# Reading side-chain replacements in a minibinder against UreD

An arginine stands out in this site on Corynebacterium urease accessory protein UreD: it sits in a target strand, where side chains from three strands of the 77-residue minibinder meet it.

Target sequence: MGELELGIALSGGKSIATTQYHARALKVIRPHYLDDSGQVYYTIVNPGGGYVGGDAYQMTISVADGASALITDQSAAKVYRTPDDYVVQNIEFNLGENAVLEYIPDQLILYRDADFRQRIITRMHPSASLFLSDIITPGWSPDGGKFLYEQAHLLNEVHMDGGPVLLDNLRINPLASDFRDGQGFFLDGRTHIATAICFDPGITPELIDALSALIDKHQAHDTSMIAAVTECDKPGFVLRALGNRTEELHALVLATANYVRSQLRGQGDIHLRKY

Starting binder: GMQKVVLKKLFDMNSFLVKDGKVFHQPIIINDKGELEFLTPTLIAEIDLNGFEFDYEEDTIFLKNSDGEVVLEIELK

Here is the predicted structure of the unmutated complex.
């Protein structure tokens, strides 16, 4: 039942909202500027504290030519129990020439029996820069059980001039599997999944090789973590990580975004105070 | 006509890369060393991609042309 529309354009060296609309559960907190790049920072808030079954949530973020935005949320996305129903979140990103969007939400927490279905469609100019991430937790239940939710289905589509370039399909259906609670080899005993999807015309195989060194550093710090990165056909990459700690996976995601910022845009590091 | 492709589900995370009317599937595994590894992408279909949309049902991905007709069906088993 929530709706958010945010249009961002470059004005006088700063990115500002030119369209801002929200209805019901979704809204943004007032903009901030975390550095002197002119990039606007918005935090998304769900004042209801979580997602409820039978509801649809729609978000559209458009970043006009030359504009730059960082979008986070205020807290973990909680999906409450949805018996015989599900939650749908539809997200559209539209990026103009030389636009920059970094979408780095907090972790997803599915309660027992929750069914969450997210579709993100990004339509971008090939000169634009996109960084998307997510972190999926083992969920929450009052008895501490893991993987007791019905489904997490996360779809990411990226389209550039001339059509689609990437479809990323993540579907977890733990109640339809014998791998729950360590019975099988689901996630090889890990509980958390992180994904980062990035497209930027400056991405090269050398940058992707350097990300492998970044991955090695994080895996050495958290030995439960395993991560990999692969290049896409258009200048871009997909990074996946499995682990047992949200904070460590979030640190890898931020380090990846910061590496892209420093190498491709000369932009300073993100420091997000989430905890 | 409609094409149907059935892929072995190696993991619950599947990437599809699209290049010049070609659709590639890139699976990810945990290898014999316990490392996460992206495998080499494999070509699964050739289609005209202008104006296409994706649609989804459980373990099946549909690609529709601009007329709304399903032209590719990818089933993950």
């Amino acid at each position: 039942m929530g709706e958010l529309e945010l249009g961002i354009a470059l004005s006088g060296g700063k990115s500002i909202a030119t369209t801002q609309y929200h209805a019901r559960a979704l809204k943004v907190i007032r903009p901030h500027y975390l550095d002197d790049s002119g990039q606007v920072y918005y935090t998304i808030v769900n004042p209801g504290g979580g997602y409820v079954g039978g509801d649809a949530y729609q978000m559209t973020i458009s970043v006009a030519d030359g504009a730059s935005a960082l979008i986070t949320d205020q807290s973990a996305a909680k999906v409450y129990r949805t018996p015989d129903d599900y939650v749908v979140q539809n997200i559209e990103f539209n990026l103009g020439e030389n636009a920059v969007l970094e979408y780095i939400p907090d972790q997803l927490i599915l309660y027992r029996d929750a069914d969450f279905r997210q579709r993100i469609i990004t339509r971008m100019h090939p000169s634009a820069s996109l960084f998307l991430s997510d972190i999926i937790t083992p969920g929450w239940s009052p008895d501490g059980g893991k993987f007791l939710y019905e489904q997490a289905h996360l779809l990411n589509e990226v389209h550039m001039d001339g059509g689609p370039v990437l479809l990323d399909n993540l579907r977890i259906n733990p109640l339809a599997s014998d791998f729950r609670d360590g019975q099988g080899f689901f996630l090889d005993g890990r509980t958390h999944i992180a994904t980062a999807i990035c497209f930027d015309p400056g991405i090269t195989p050398e940058l992707i090789d350097a990300l492998s060194a970044l991955i090695d550093k994080h895996q050495a710090h958290d030995t439960s973590m395993i991560a990999a990165v692969t290049e896409c056909d258009k200048p871009g990459f997909v990074l996946r990580a499995l682990g047992n700690r949200t904070e460590e996976l979030h640190a890898l995601v931020l380090a990846t975004a910061n590496y892209v910022r420093s190498q491709l845009r000369g932009q300073g590091d993100i420091h997000l105070r989430k905890y | 006509g409609m094409q149907k492709v059935v892929l072995k589900k190696l993991f619950d995370m599947n990437s599809f890369l699209v290049k010049d009317g070609k659709v590639f599937h890139q699976p990810i595994i945990i290898n014999d060393k316990g490392e996460l590894e992206f495998l080499t992408p494999t070509l699964i279909a050739e289609i005209d991609l202008n104006g296409f949309e994706f649609d989804y049902e459980e373990d099946t991905i549909f690609l529709k042309n601009s007329d709304g007709e399903v032209v590719l069906e990818i089933e993950l088993k």

That arginine is the target's Arg240. Nearby, binder strand 2 pairs backbone to backbone with target Val165, Leu167, Asn169 and Arg171. All structures and binding effects here are computed predictions, not measurements. Each step modifies the working design, meaning the best variant so far.

## 1. Leucine 36 to methionine

Binder Leu36, in strand 4, rests against target Ile226, Ala227, Ala228, Arg240 and Leu242. The binder bearing methionine is predicted to stick about as well as the working design, which stays unchanged. Met36 reaches the same five residues, so either hydrophobic side chain seems to fit.

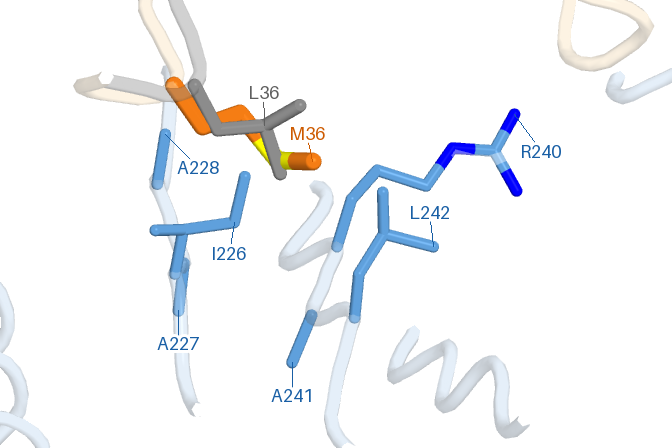
Leucine 36 to methionine, with the old side chain gray, the new one orange, and target residues including Ile226, Arg240 and Leu242 blue. Each close-up shows one of several predicted models, with close polar atoms joined by dashes; the text follows the consensus of the predictions, so the two can differ.

## 2. Methionine 13 to isoleucine, asparagine 14 to serine

In strand 2, Met13 touches target Leu170 and Arg240, while Asn14 pairs with the backbone of target Asn169. Once both replacements are in, modelled binding is much as before, and neither is kept. These contacts persist, plausibly because isoleucine is still hydrophobic and backbone pairing needs no particular side chain.

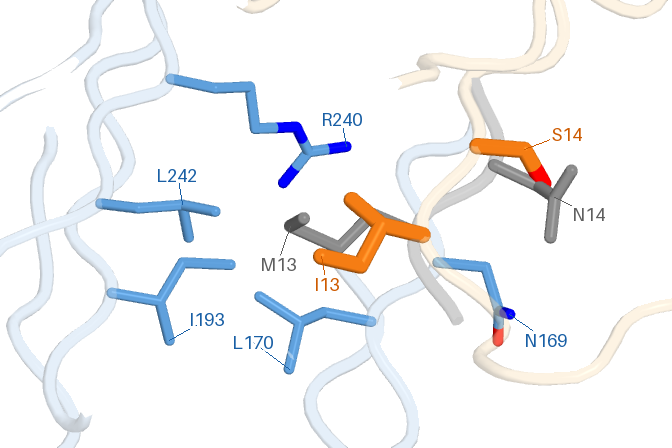
Methionine 13 to isoleucine and asparagine 14 to serine, beside target Asn169, Leu170 and Arg240.

## 3. Glutamine 26 to alanine, phenylalanine 38 to leucine

Gln26, in strand 3, hydrogen-bonds to target Thr230. Phe38, in strand 4, covers target Ala228, Val229, Thr230, Val238 and Arg240. The pair of replacements is predicted to strongly disfavor complex formation and is dropped. Ala26 has no lasting contact, and Leu38 reaches only Thr230. Losing the ring's broad coverage is a likely cause, though this step cannot separate the two changes.

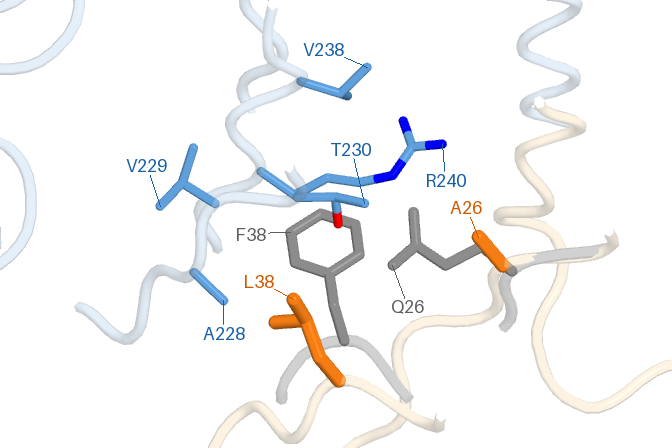
Glutamine 26 to alanine and phenylalanine 38 to leucine, near target Thr230, Val238 and Arg240.

## 4. Aspartate 59 to lysine

Binder loop residue Asp59 forms a salt bridge with target Arg171. Assuming the binder acquires lysine, the complex is expected to be about as stable as before, so aspartate stays. Lys59 only grazes Arg171, but binder Asp12 picks up a salt bridge to it, which may compensate.

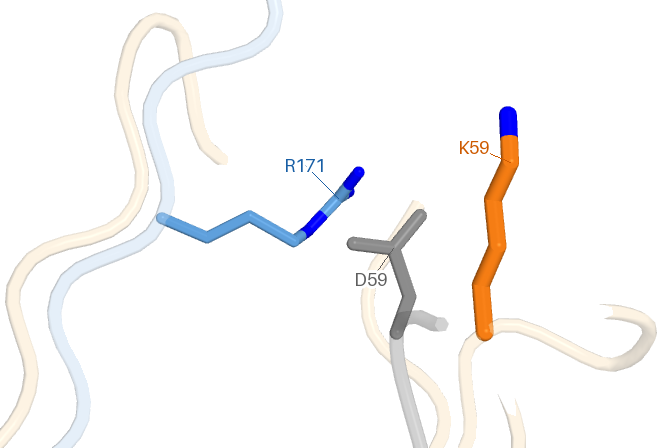
Aspartate 59 to lysine, with target Arg171.

## 5. Phenylalanine 38 to glutamine

This time the ring spanning target Ala228 to Thr230, Val238 and Arg240 is replaced alone. The variant is predicted to bind far less tightly than the working design and is set aside. Gln38 touches only Thr230, and binder Tyr56 loses its contacts with target Arg119, Glu157 and Leu167. A flexible polar amide apparently substitutes poorly for a flat hydrophobic ring.

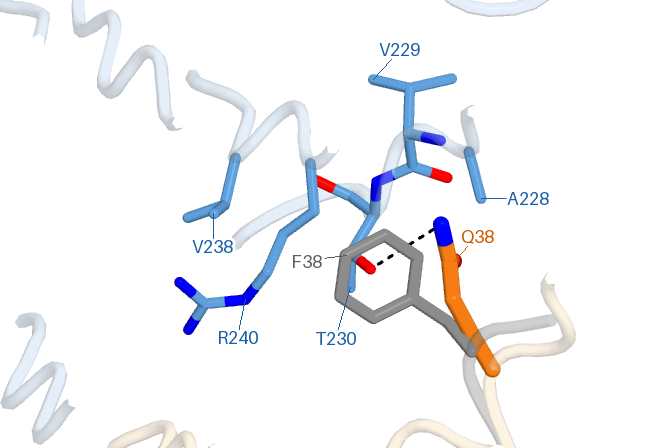
Phenylalanine 38 to glutamine, with target Ala228, Val229, Thr230, Val238 and Arg240.

## 6. Phenylalanine 38 to asparagine, tyrosine 56 to valine

Phe38 covers the same patch, while Tyr56, in strand 6, lies against target Arg119, Leu155 and Leu167 and hydrogen-bonds to Glu157. The binder bearing both replacements sticks worse in the prediction, so neither carries forward. Asn38 hydrogen-bonds to target Thr230 and the Val229 backbone, and Val56 retains only Leu155. The new bonds probably cannot repay the packing lost with two rings.

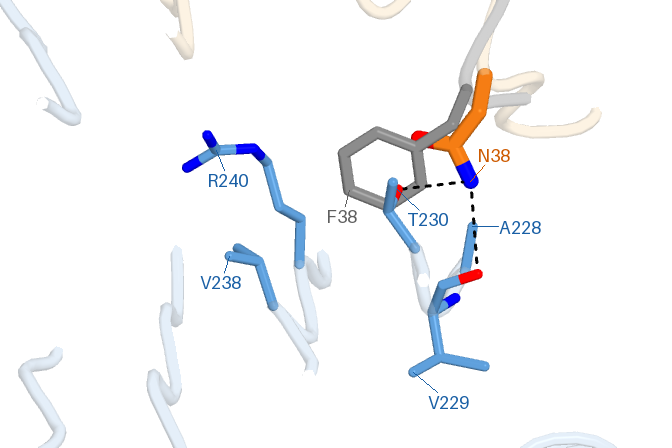
Phenylalanine 38 to asparagine, near target Val229, Thr230 and Val238.

## 7. Valine 18 to phenylalanine, isoleucine 28 to serine

Val18, in strand 2, touches target Pro164 and pairs with the Val165 backbone. Ile28, in strand 3, leans on target Arg240. Once both are replaced, the binder is predicted to bind much more tightly, and this becomes the working design.

Phe18 keeps the backbone bond and spreads over target Pro164, Val165, Leu166 and Leu167, while Ser28 hardly reaches Arg240. Elsewhere, binder Glu53 gains a salt bridge with target Arg123. Fuller coverage of the hydrophobic strand is an attractive explanation, but neither replacement is tested alone.

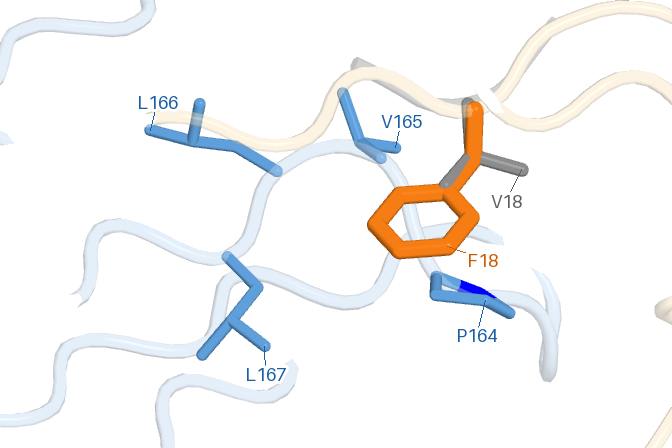
Valine 18 to phenylalanine, alongside target Pro164 through Leu167.

## 8. Methionine 13 to leucine, serine 15 to leucine

Met13 contacts target Leu170 and Arg240, and its strand neighbor Ser15 hydrogen-bonds to target Asp168. The two leucines are expected to leave complex formation essentially unaffected and are not retained. Leu13 adds target Phe186, while Leu15 trades the hydrogen bond for packing against Leu166, Asp168 and Val238. The gains and the loss may roughly cancel.

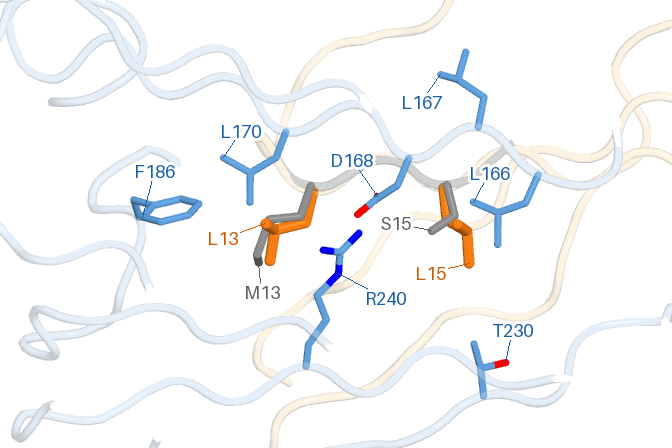
Methionine 13 to leucine and serine 15 to leucine, with target Leu166, Asp168, Leu170 and Phe186.

## 9. Phenylalanine 52 to isoleucine

Phe52, in a binder loop, only brushes target His159 and Gly162. Assuming the binder acquires isoleucine, the complex is predicted to be more stable, and the replacement joins the working design. Ile52 settles against target Pro164. Its compact, branched shape presumably suits the proline ring better than the bulkier aromatic does.

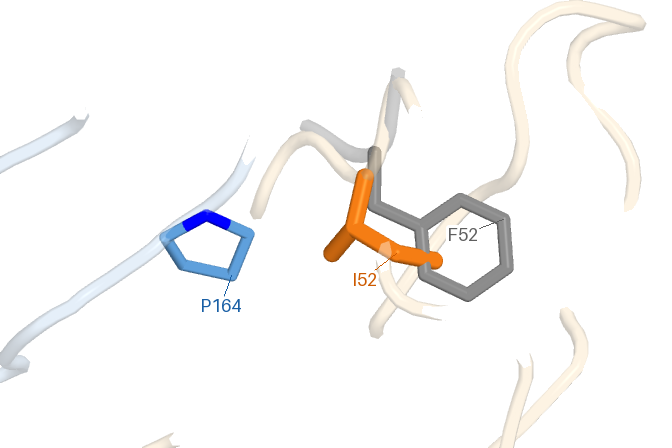
Phenylalanine 52 to isoleucine, with target Pro164.

## 10. Serine 15 to threonine

Binder Ser15 hydrogen-bonds to target Asp168 and Arg240. The binder bearing threonine is modelled to stick about as well as the working design, so serine remains. Thr15 makes both bonds, consistent with its keeping a hydroxyl group.

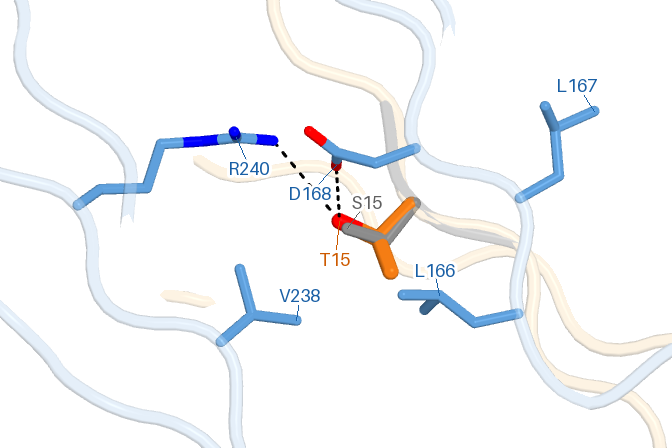
Serine 15 to threonine, near target Asp168 and Arg240.

## 11. Phenylalanine 18 to methionine, glutamine 26 to threonine

Phe18 lies along target Pro164 through Leu167, and Gln26 hydrogen-bonds to target Thr230. With both replaced, predicted binding is about as before, and the working design stands. Met18 keeps the backbone bond and all the packing except Leu167, while Thr26 makes no persistent contact. This suggests that a long hydrophobic side chain can serve at 18 and that the bond from 26 is dispensable.

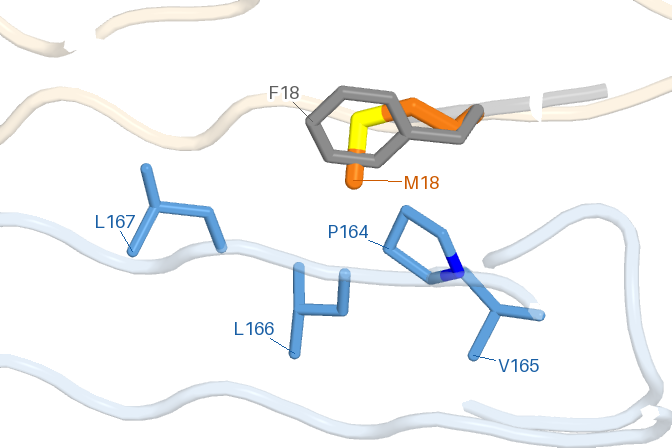
Phenylalanine 18 to methionine, alongside target Pro164 through Leu167.

## 12. Glutamate 58 to asparagine, aspartate 59 to tryptophan

Both binder loop residues engage target Arg171, Glu58 through a backbone hydrogen bond and Asp59 through a salt bridge. Together, the replacements are predicted to heavily disfavor complex formation and are discarded.

The binder shifts on the target. Asn58 has no stable partner, and Trp59 lodges against target Arg117, Gln118, His153 and Leu155, hydrogen-bonding to Asn169. Binder Phe18, Gly51 and Glu53 each lose a contact. Since lysine at 59 is tolerated, the lost salt bridge alone is an unlikely explanation. Tryptophan's bulk, the change at 58, or both may be responsible.

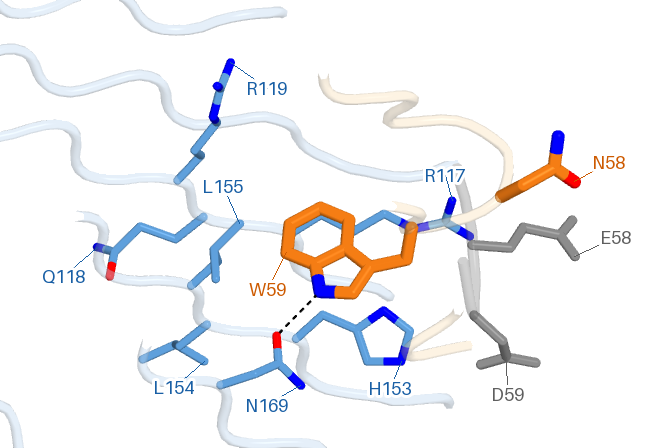
Glutamate 58 to asparagine and aspartate 59 to tryptophan, with the old binder overlaid on the new pose near target Arg117, His153, Leu155 and Asn169.

## 13. Lysine 19 to asparagine

Lys19, in strand 2, rests against target loop residue Asp233. With asparagine there, the complex is expected to be about equally stable, so lysine stays. Asn19 keeps that contact and adds a hydrogen bond to target Lys234, which may offer little over bonding to water.

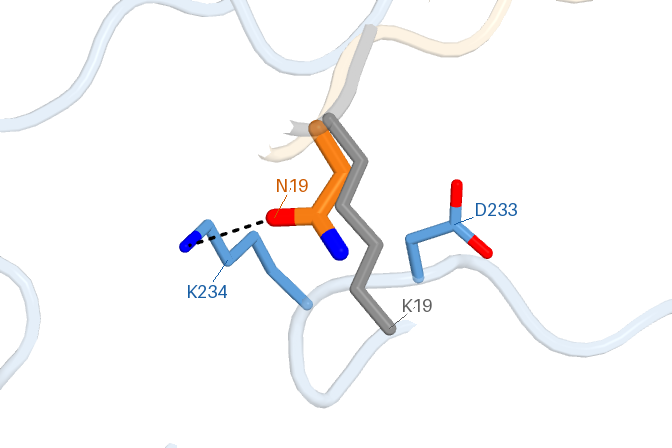
Lysine 19 to asparagine, with target Asp233 and Lys234.

## 14. Isoleucine 30 to valine

Ile30, in strand 3, touches target Asp188, Ile226 and Leu242. The valine variant is computed to bind about as tightly as the working design and is not taken forward. Val30 loses only Leu242, so that contact appears to contribute little.

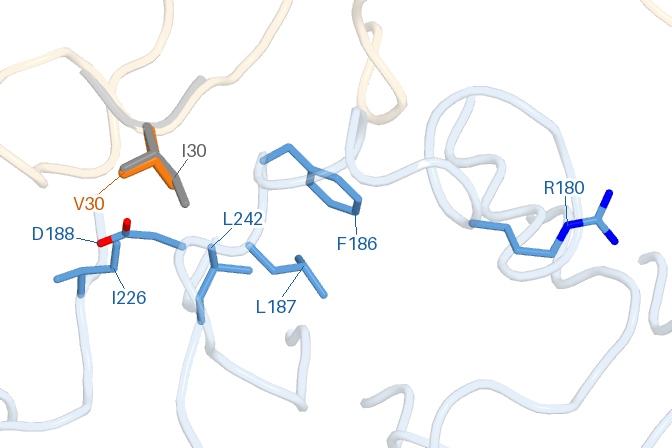
Isoleucine 30 to valine, near target Asp188, Ile226 and Leu242.

## 15. Glutamate 53 to threonine

Glu53, in strand 6, forms a salt bridge with target Arg123 but also sits near the negatively charged target Glu157. The binder bearing threonine is predicted to stick about equally well, and glutamate stays. Thr53 has no consistent target contact, so an attraction and a repulsion may disappear together.

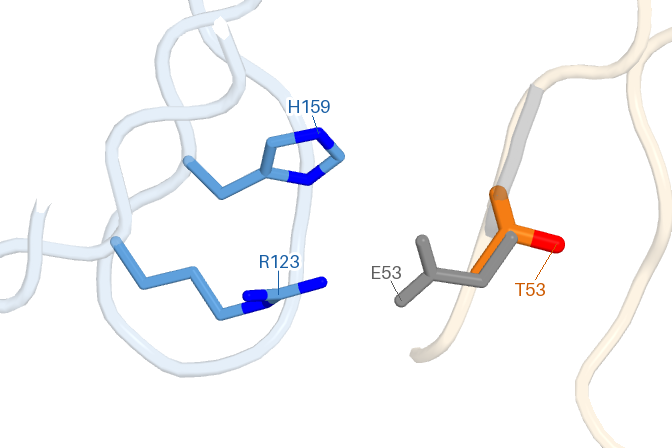
Glutamate 53 to threonine, with target Arg123 and His159.

## What the predictions favor

The best design overall carries valine 18 to phenylalanine, isoleucine 28 to serine and phenylalanine 52 to isoleucine. It is predicted to bind far better than the start, with a confidently modelled interface in which Ser28 hydrogen-bonds to target Arg240.

Final binder: GMQKVVLKKLFDMNSFLFKDGKVFHQPSIINDKGELEFLTPTLIAEIDLNGIEFDYEEDTIFLKNSDGEVVLEIELK

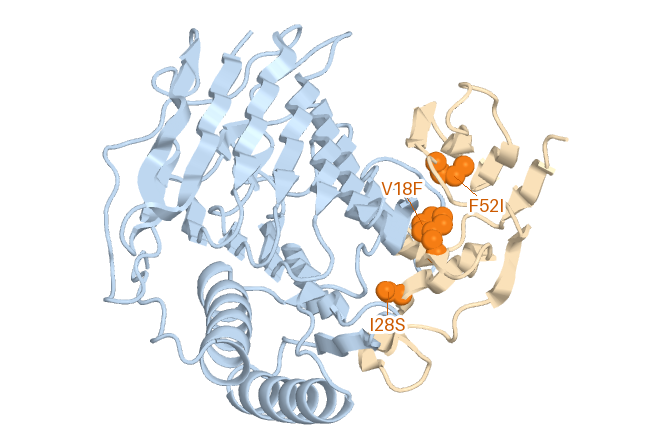
The final complex, with the target pale blue, the binder pale orange and side chains that differ from the start as orange spheres.

The predictions favor a binder that pairs a strand with target Val165 through Arg171 and covers the neighboring hydrophobic surfaces. The clearest preference is phenylalanine at binder position 38, over the patch beside target Arg240. Around target Pro164, they favor isoleucine at 52 and a large hydrophobic residue at 18, tested only alongside serine at 28. Binder Tyr56 is sensible to keep, although its contribution is never isolated.

Binder positions 13, 30 and 36 accept similar hydrophobic residues, and the polar contacts from 15, 19, 26 and 53 look negotiable. The changes to avoid, by these predictions, are a smaller or polar side chain at 38 and the combination of asparagine at 58 with tryptophan at 59.